# Reading a minibinder interface on phosphopantetheine adenylyltransferase

This site on phosphopantetheine adenylyltransferase from Bacteroidales posed a mixed chemical problem. Exposed hydrophobic side chains lay close to acidic, basic and small polar residues, and a binder covering such a surface must compensate for the water it strips from polar groups.

Target sequence: MKRKALFPGSFDPFTAGHLNILRRALTMFDEIVIAVGVNQDKRGFFSMDQRMDIIRQAVRGMDGIEIIKYDNLTIDTCRELGIAHIIRGVRNMLDFENERAIADANRRLAPEIETIIIPTAQEFAHISSSAVRDILKHKGDTSLFLPEGVVLPDRDA

Starting minibinder, 74 residues: MKNKEDMKILKVVEDEDDDLFIIFEYRGHPYVYDAGSSEESMRSALRFFRRNAMEEQFRRLEREVEEIIRKARQ

The two are predicted to dock like this:
């Protein structure tokens, strides 16, 4: 019986920190569904297609990964897919407090669905999607913040 | 939501991806409102809570969300 979990997020973009969490989740689950939030924000830094492509690059050669888009509640996506576990990462105590609050609300709405919170390894704790975006705005080098081999698209369409 | 006293705004949080969520209760049941990361979606959230929350709670939420919008414009 294959164990599946959902790894939801906006991933704008997917970072080396997210990859760290994904690899740790794969030690506990046979399959991870990376669910990219469509959300109502058409002005994300990267388009949905760009975000999906970045993830595909990052996980190239890895088994047990599916990448989808979702536009409803995370717990509803879980129910539609028959998934009972949500994976989230945290870099620090502030992330933990915020992620715990969201997880607590989700558990009250869908008690059959449990959130697993994984602390990002210390060497990745400074990495965030917002940091990558800031570096790009100043035309800096993002390579140390991204999974190895990922090439970011030109975000100006 | 018919009675504004039935809503209790609990917390404004940002997830790991810097998306804004508003956690509230309605008649004792929790909900998570996804306000996204854009000014437009955050303002849609404010319109929703303006209609559905008591004035005092809404004004507190409004101040917090407006500050986030202002910082995002920098």
């Amino acid at each position: 019986m294959k164990r599946k979990a959902l790894f939801p997020g906006s991933f704008d973009p997917f970072t080396a920190g997210h990859l760290n969490i994904l690899r740790r989740a794969l030690t506990m689950f046979d399959e991870i569904v990376i669910a990219v939030g469509v959300n109502q924000d058409k002005r994300g830094f990267f388009s949905m297609d760009q975000r999906m492509d970045i993830i595909r690059q990052a996980v190239r050669g890895m088994d047990g990964i599916e990448i989808i888009k979702y536009d409803n509640l995370t717990i509803d996506t879980c129910r539609e897919l028959g998934i009972a576990h949500i994976i989230r990462g945290v870099r620090n105590m502030l992330d933990f407090e915020n992620e715990r609050a969201i997880a607590d609300a989700n558990r009250r709405l869908a008690p059959e669905i449990e959130t697993i919170i994984i602390p990002t390894a210390q060497e990745f704790a400074h990495i965030s999607s917002s940091a990558v975006r800031d570096i790009l705005k100043h035309k800096g080098d993002t390579s140390l913040f991204l999974p190895e081999g990922v090439v970011l698209p030109d975000r100006d369409a | 939501m018919k009675n504004k006293e039935d809503m209790k705004i609990l917390k404004v949080v940002e997830d790991e991806d810097d998306d804004l969520f508003i956690i509230f209760e309605y008649r004792g049941h929790p909900y998570v409102y996804d306000a996204g990361s854009s000014e437009e979606s955050m303002r849609s959230a404010l319109r929703f809570f303006r209609r559905n929350a008591m004035e005092e709670q809404f004004r507190r939420l409004e101040r917090e969300v407006e500050e986030i919008i202002r910082k995002a414009r920098q």

All structures and binding outcomes here were computed, and none was checked by experiment. Each variant was built on, and compared with, the best design so far, called the reference.

## 1. D15Y

For the D15Y variant, binding was predicted to deteriorate. On the binder's first strand, D15 had formed a salt bridge with target R88, despite the like charge of target E99 nearby. The variant could not be placed reliably, perhaps because tyrosine removed the charge and added bulk.

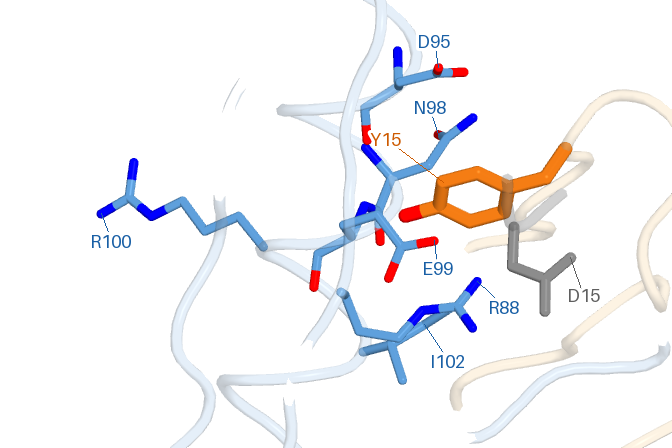
D15Y laid onto the earlier pose, with the old side chain gray, the new one orange and target residues, including R88 and E99, blue. These views use one predicted model apiece and draw its polar contacts as dashes; the discussion ignores those that don't recur across predictions.

## 2. E16L+D17N

As for E16L+D17N, the binder ended up with worse predicted binding. These loop residues had made polar contacts, E16 with target G89 and E99, and D17 with target S10, H18 and R88. No dependable complex emerged, and the effects of the two substitutions could not be separated.

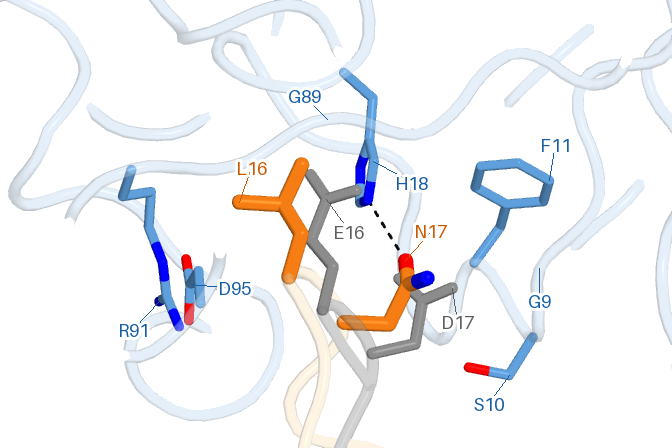
E16L+D17N near target S10, H18, G89 and R91.

## 3. E25W

Variant E25W was predicted to lower affinity. On the binder's second strand, E25 had paired with target R108. Tryptophan cannot form that salt bridge, which may explain why the binder's placement became uncertain.

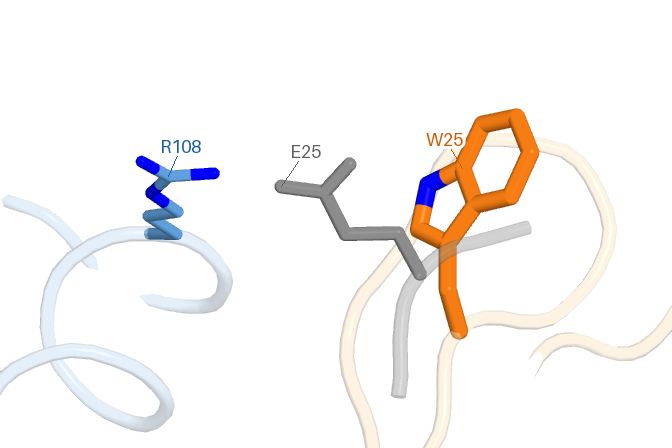
E25W beside target R108.

## 4. P30K

P30K on the binder sent predicted binding down against the reference. This third-strand proline had nestled against target A105, R108 and L109. The lysine variant found no convincing fit, plausibly because a long, positive side chain suited neither the space nor the neighbouring arginine.

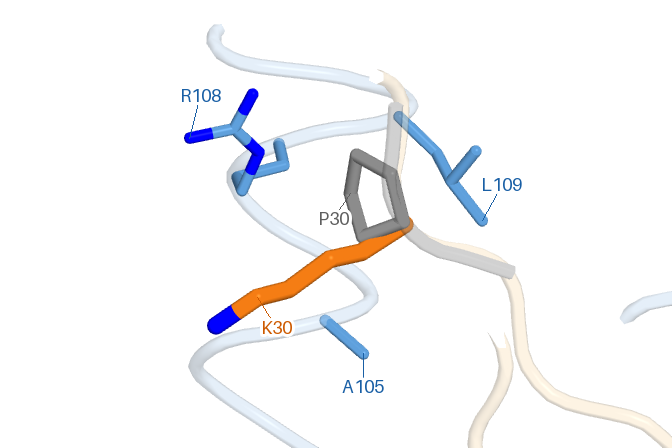
P30K with target A105, R108 and L109.

## 5. E14Q+H29L

The complex with E14Q+H29L was predicted to be tighter than the reference. Binder position 14 kept its backbone hydrogen bond to target N98, while L29 packed against target L109, where histidine had made no lasting contact. Meanwhile, binder E16 lost its contacts with target G89 and E99 and approached the like-charged target D95.

The added hydrophobic contact offered a plausible explanation, but neither substitution was tested alone. Both were carried forward in the new reference.

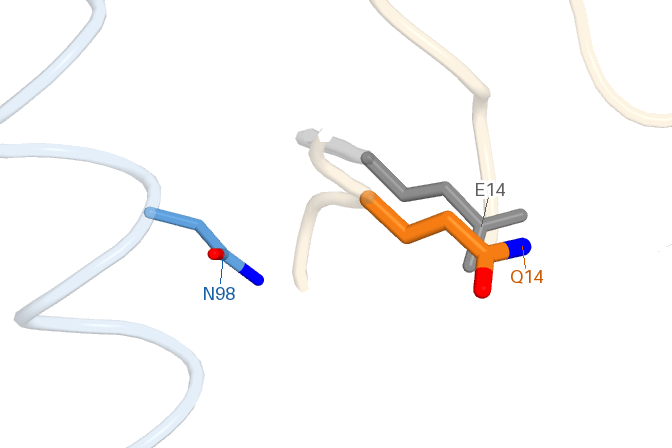
E14Q beside target N98.

## 6. Y31V

After Y31V, the binder was expected to bind more loosely. Its third-strand tyrosine had rested against target L109, which the shorter valine apparently could not reach. A new contact between binder K11 and target A101 did not make up the difference.

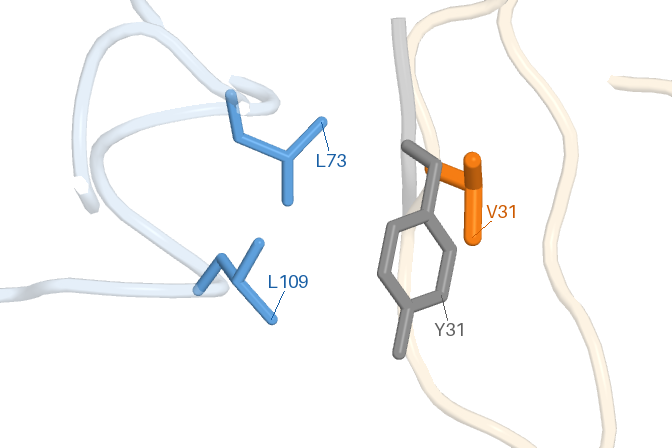
Y31V with target L73 and L109.

## 7. S37A

For the S37A variant, predicted binding stayed about the same. The binder's loop serine had no consistent partner, and alanine only grazed target R133, so little seemed to be at stake. The reference kept S37.

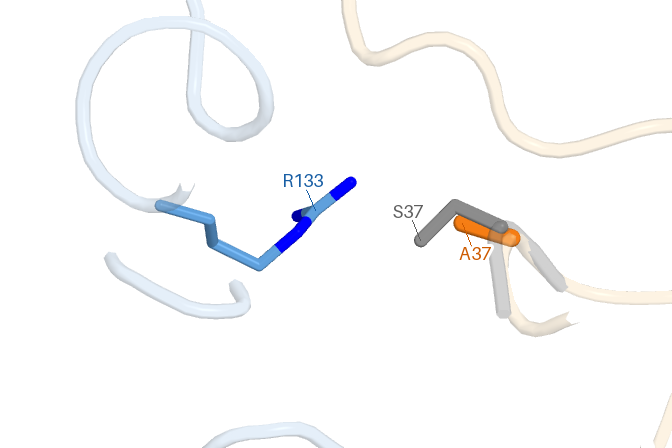
S37A near target R133.

## 8. D18L+F21I

As for D18L+F21I, the binder was modelled to bind about as well as before. On its second strand, L18 gave up a hydrogen bond to target S130, while I21 preserved packing against target I102. Elsewhere, binder E16 regained target G89 and E99 and binder D17 paired with target R88, but binder E25 lost target R108. These changes may have cancelled out, and the pair was not retained.

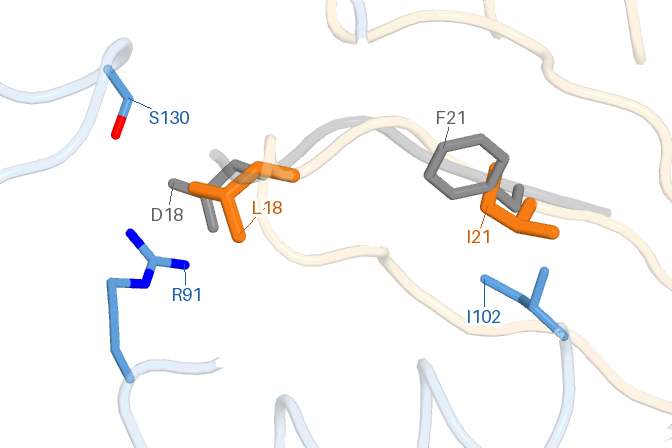
D18L+F21I with target R91, I102 and S130.

## 9. D17N

Variant D17N was computed to be affinity-lowering. Asparagine kept the binder loop's hydrogen bond to target H18 and even added packing there, so direct contacts did not explain the loss. The negative charge may have mattered, since D17 had paired with target R88 in other models.

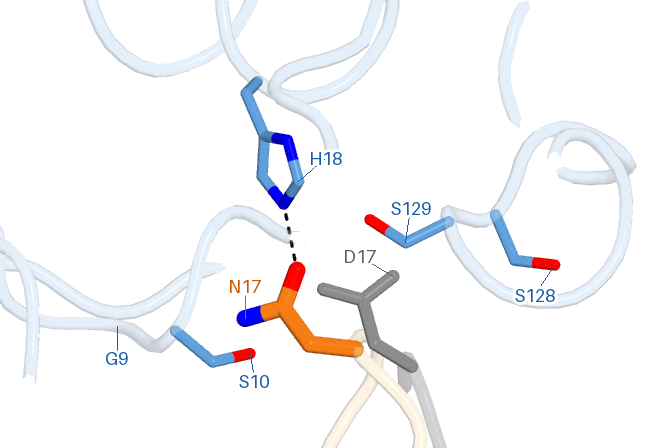
D17N near target S10, H18 and S129.

## 10. D18Q+D34Y

D18Q+D34Y on the binder put predicted binding far below the reference. Binder D18 had hydrogen-bonded to target S130, and binder D34, on the third strand, had brushed target N39. No trustworthy arrangement was found for the variant. Losing two acids beside basic target residues, or adding a bulky ring, could have been responsible.

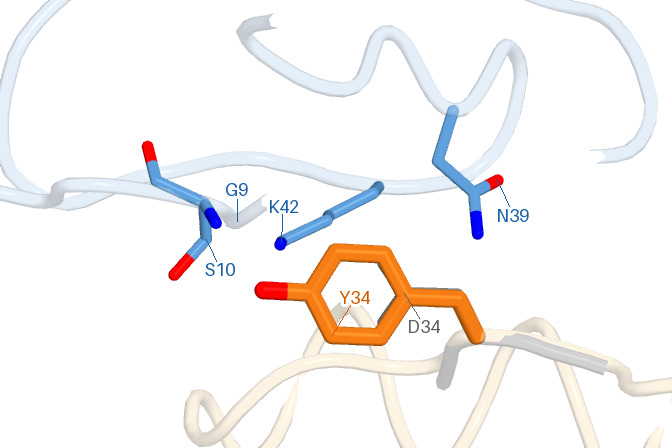
D34Y laid onto the earlier pose, near target S10, N39 and K42.

## 11. G28W+S44I

The complex with G28W+S44I was predicted to be less tight than the reference. Binder loop position 28 retained its backbone hydrogen bond to target R108, and I44, on the binder's first helix, gained contact with target D41. The contacts gave no clear cause, although loops often depend on glycine's flexibility and isoleucine is a poor partner for a carboxylate.

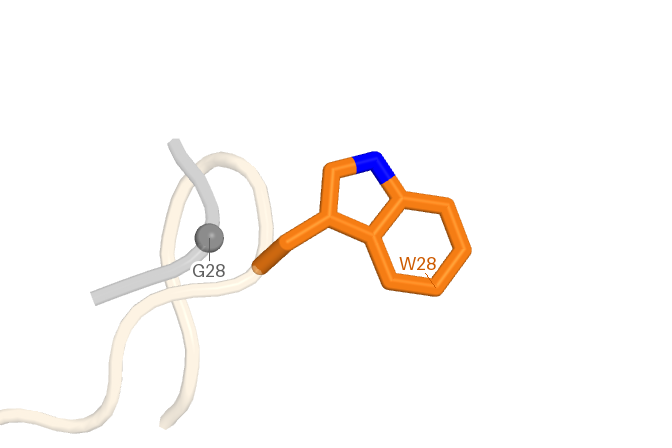
G28W, with no target residue close enough to be drawn.

## 12. Q14M

After Q14M, the binder was expected to bind much as before. Its hydrogen bond to target N98 came from the backbone, which probably explained the tolerance for another side chain. Binder E16 exchanged its proximity to target D95 for contacts with target G89 and E99, without evident benefit. The reference kept Q14.

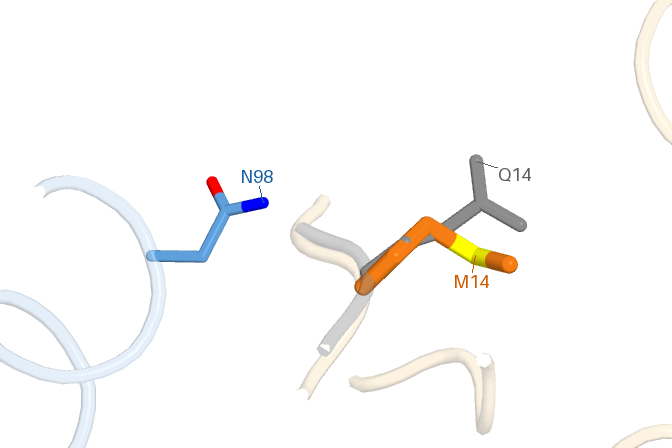
Q14M beside target N98.

## 13. V32L+A35H

For the V32L+A35H variant, computed binding deteriorated. On the binder's third strand, V32 had packed against target I102, while A35 had no regular target contact. Both replacements were larger, so crowding at either position might explain why the binding mode was left unresolved.

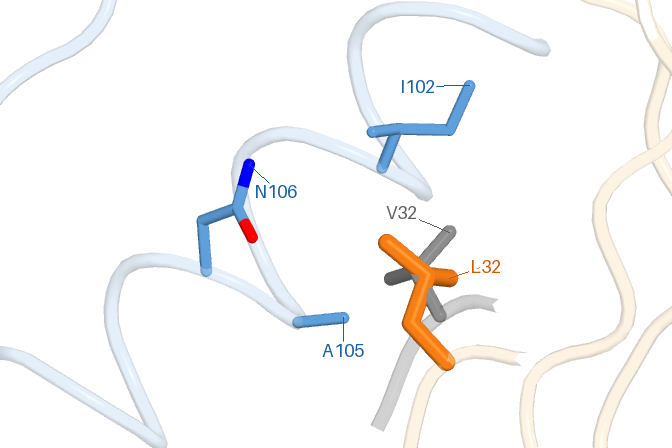
V32L with target I102, A105 and N106.

## 14. D15P

As for D15P, the binder ended up binding worse in the prediction, with no well-defined placement. Proline cannot supply the salt bridge to target R88 and also tends to disrupt strands. Together with D15Y, this suggested that the aspartate was useful despite nearby target E99.

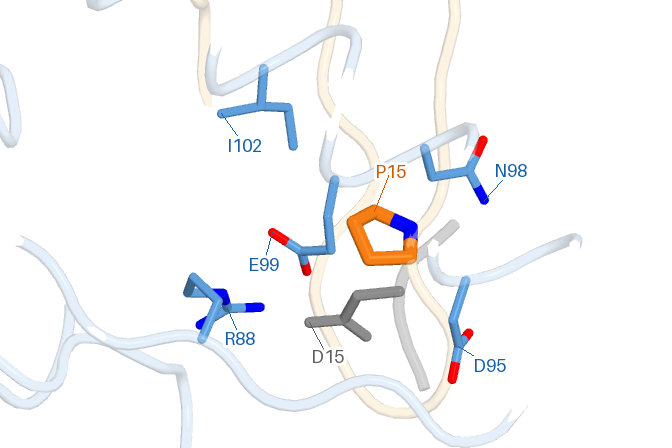
D15P near target R88, N98 and E99.

## 15. P30W

Variant P30W was predicted to reduce affinity. Binder P30 had sat against target A105 and R108, and its replacement left the complex uncertain. Since lysine had also fared worse, size or the loss of proline's backbone constraint seemed a better explanation than charge alone.

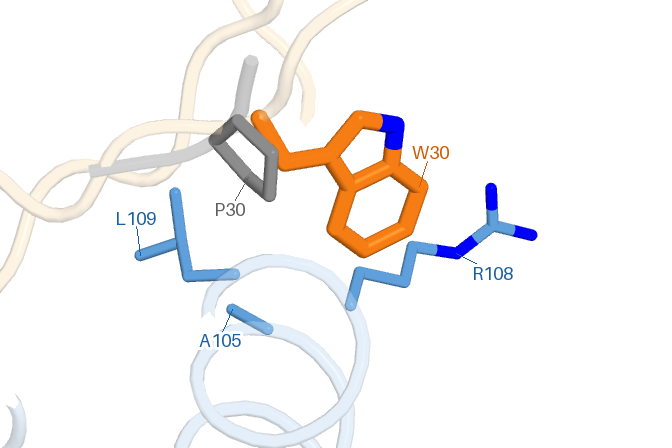
P30W with target A105, R108 and L109.

## 16. A35L

A35L on the binder brought modelled binding down against the reference, and the variant could not be positioned with confidence. Alanine had no stable target contact to lose, so the cause was unclear. With V32L+A35H, the result hinted at limited room around binder position 35.

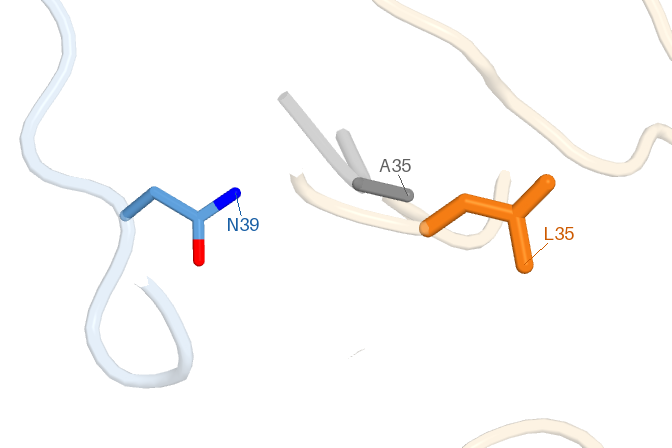
A35L near target N39.

## 17. S41D

The complex with S41D was predicted to hold more tightly than the reference. Serine on the binder's first helix had not engaged the target steadily. Aspartate packed against target K42 and hydrogen-bonded to the backbone of target R43, and its charge probably suited this basic loop. This variant became the reference.

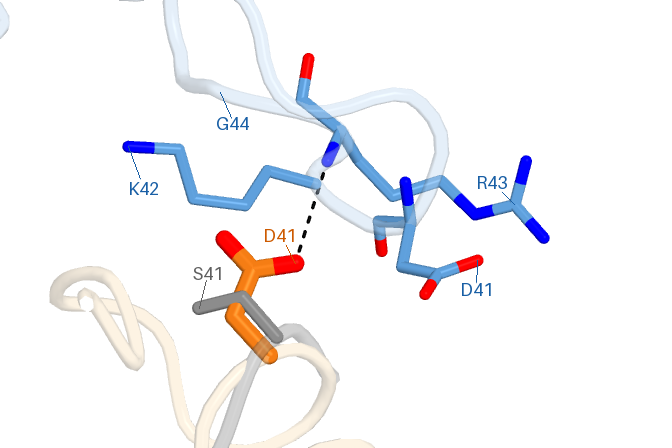
Binder S41D beside target D41, K42, R43 and G44.

## 18. E16M

After E16M, the binder was expected to bind far more tightly. In the reference, binder E16 had touched target R91 but lay near the negative charge of target D95. Methionine kept the packing and backbone hydrogen bond with R91 and added packing against target G89 and T120.

A flexible, neutral side chain plausibly relieved repulsion while filling the space. The earlier E16L had also removed the charge, but it came with D17N, which was unfavorable alone. E16M was carried forward.

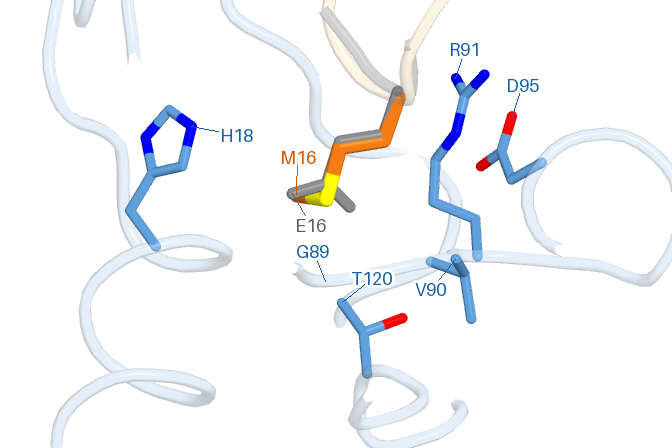
E16M among target G89, R91, D95 and T120.

## 19. P30V+D41S

For the P30V+D41S variant, predicted binding deteriorated sharply. Binder V30 still touched target A105 and R108, and binder S41 touched target K42, but the hydrogen bond to target R43 disappeared. So did backbone-mediated bonds from binder M16, D17 and G28 to target R91, S129 and R108, respectively. Reversing S41D probably contributed, though each substitution's share was unknown. Neither was kept.

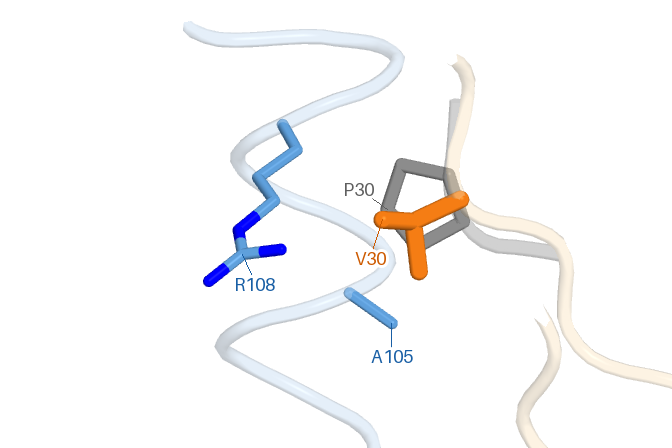
P30V with target A105 and R108.

## What the predictions favor

The best design overall was E14Q+E16M+H29L+S41D, with a confidently modelled interface and far better predicted binding than the start.

Final sequence: MKNKEDMKILKVVQDMDDDLFIIFEYRGLPYVYDAGSSEEDMRSALRFFRRNAMEEQFRRLEREVEEIIRKARQ

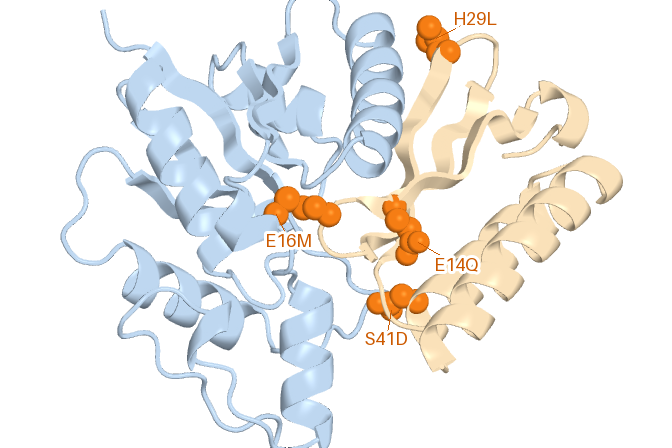
The whole final complex, with the target pale blue, the binder pale orange and side chains that differ from the start as orange spheres.

The predictions favored placing the binder's acids according to their neighbours: D15 facing target R88, D17 near target H18 and S129, E25 facing target R108, and D41 against target K42 and R43. At binder position 16, near acidic target D95, they strongly preferred methionine to glutamate.

They also favored keeping the target's helical surface covered. Binder V13, F21, I23 and V32 surrounded target I102, binder L29 and Y31 met target L109, and binder P30 fitted against target A105 and R108. Binder position 14 worked through its backbone and accepted glutamine or methionine.

On these predictions, the binder changes to avoid were removing the acids at 15, 17 or 25, shortening Y31 to valine, and putting large side chains in place of P30 or A35.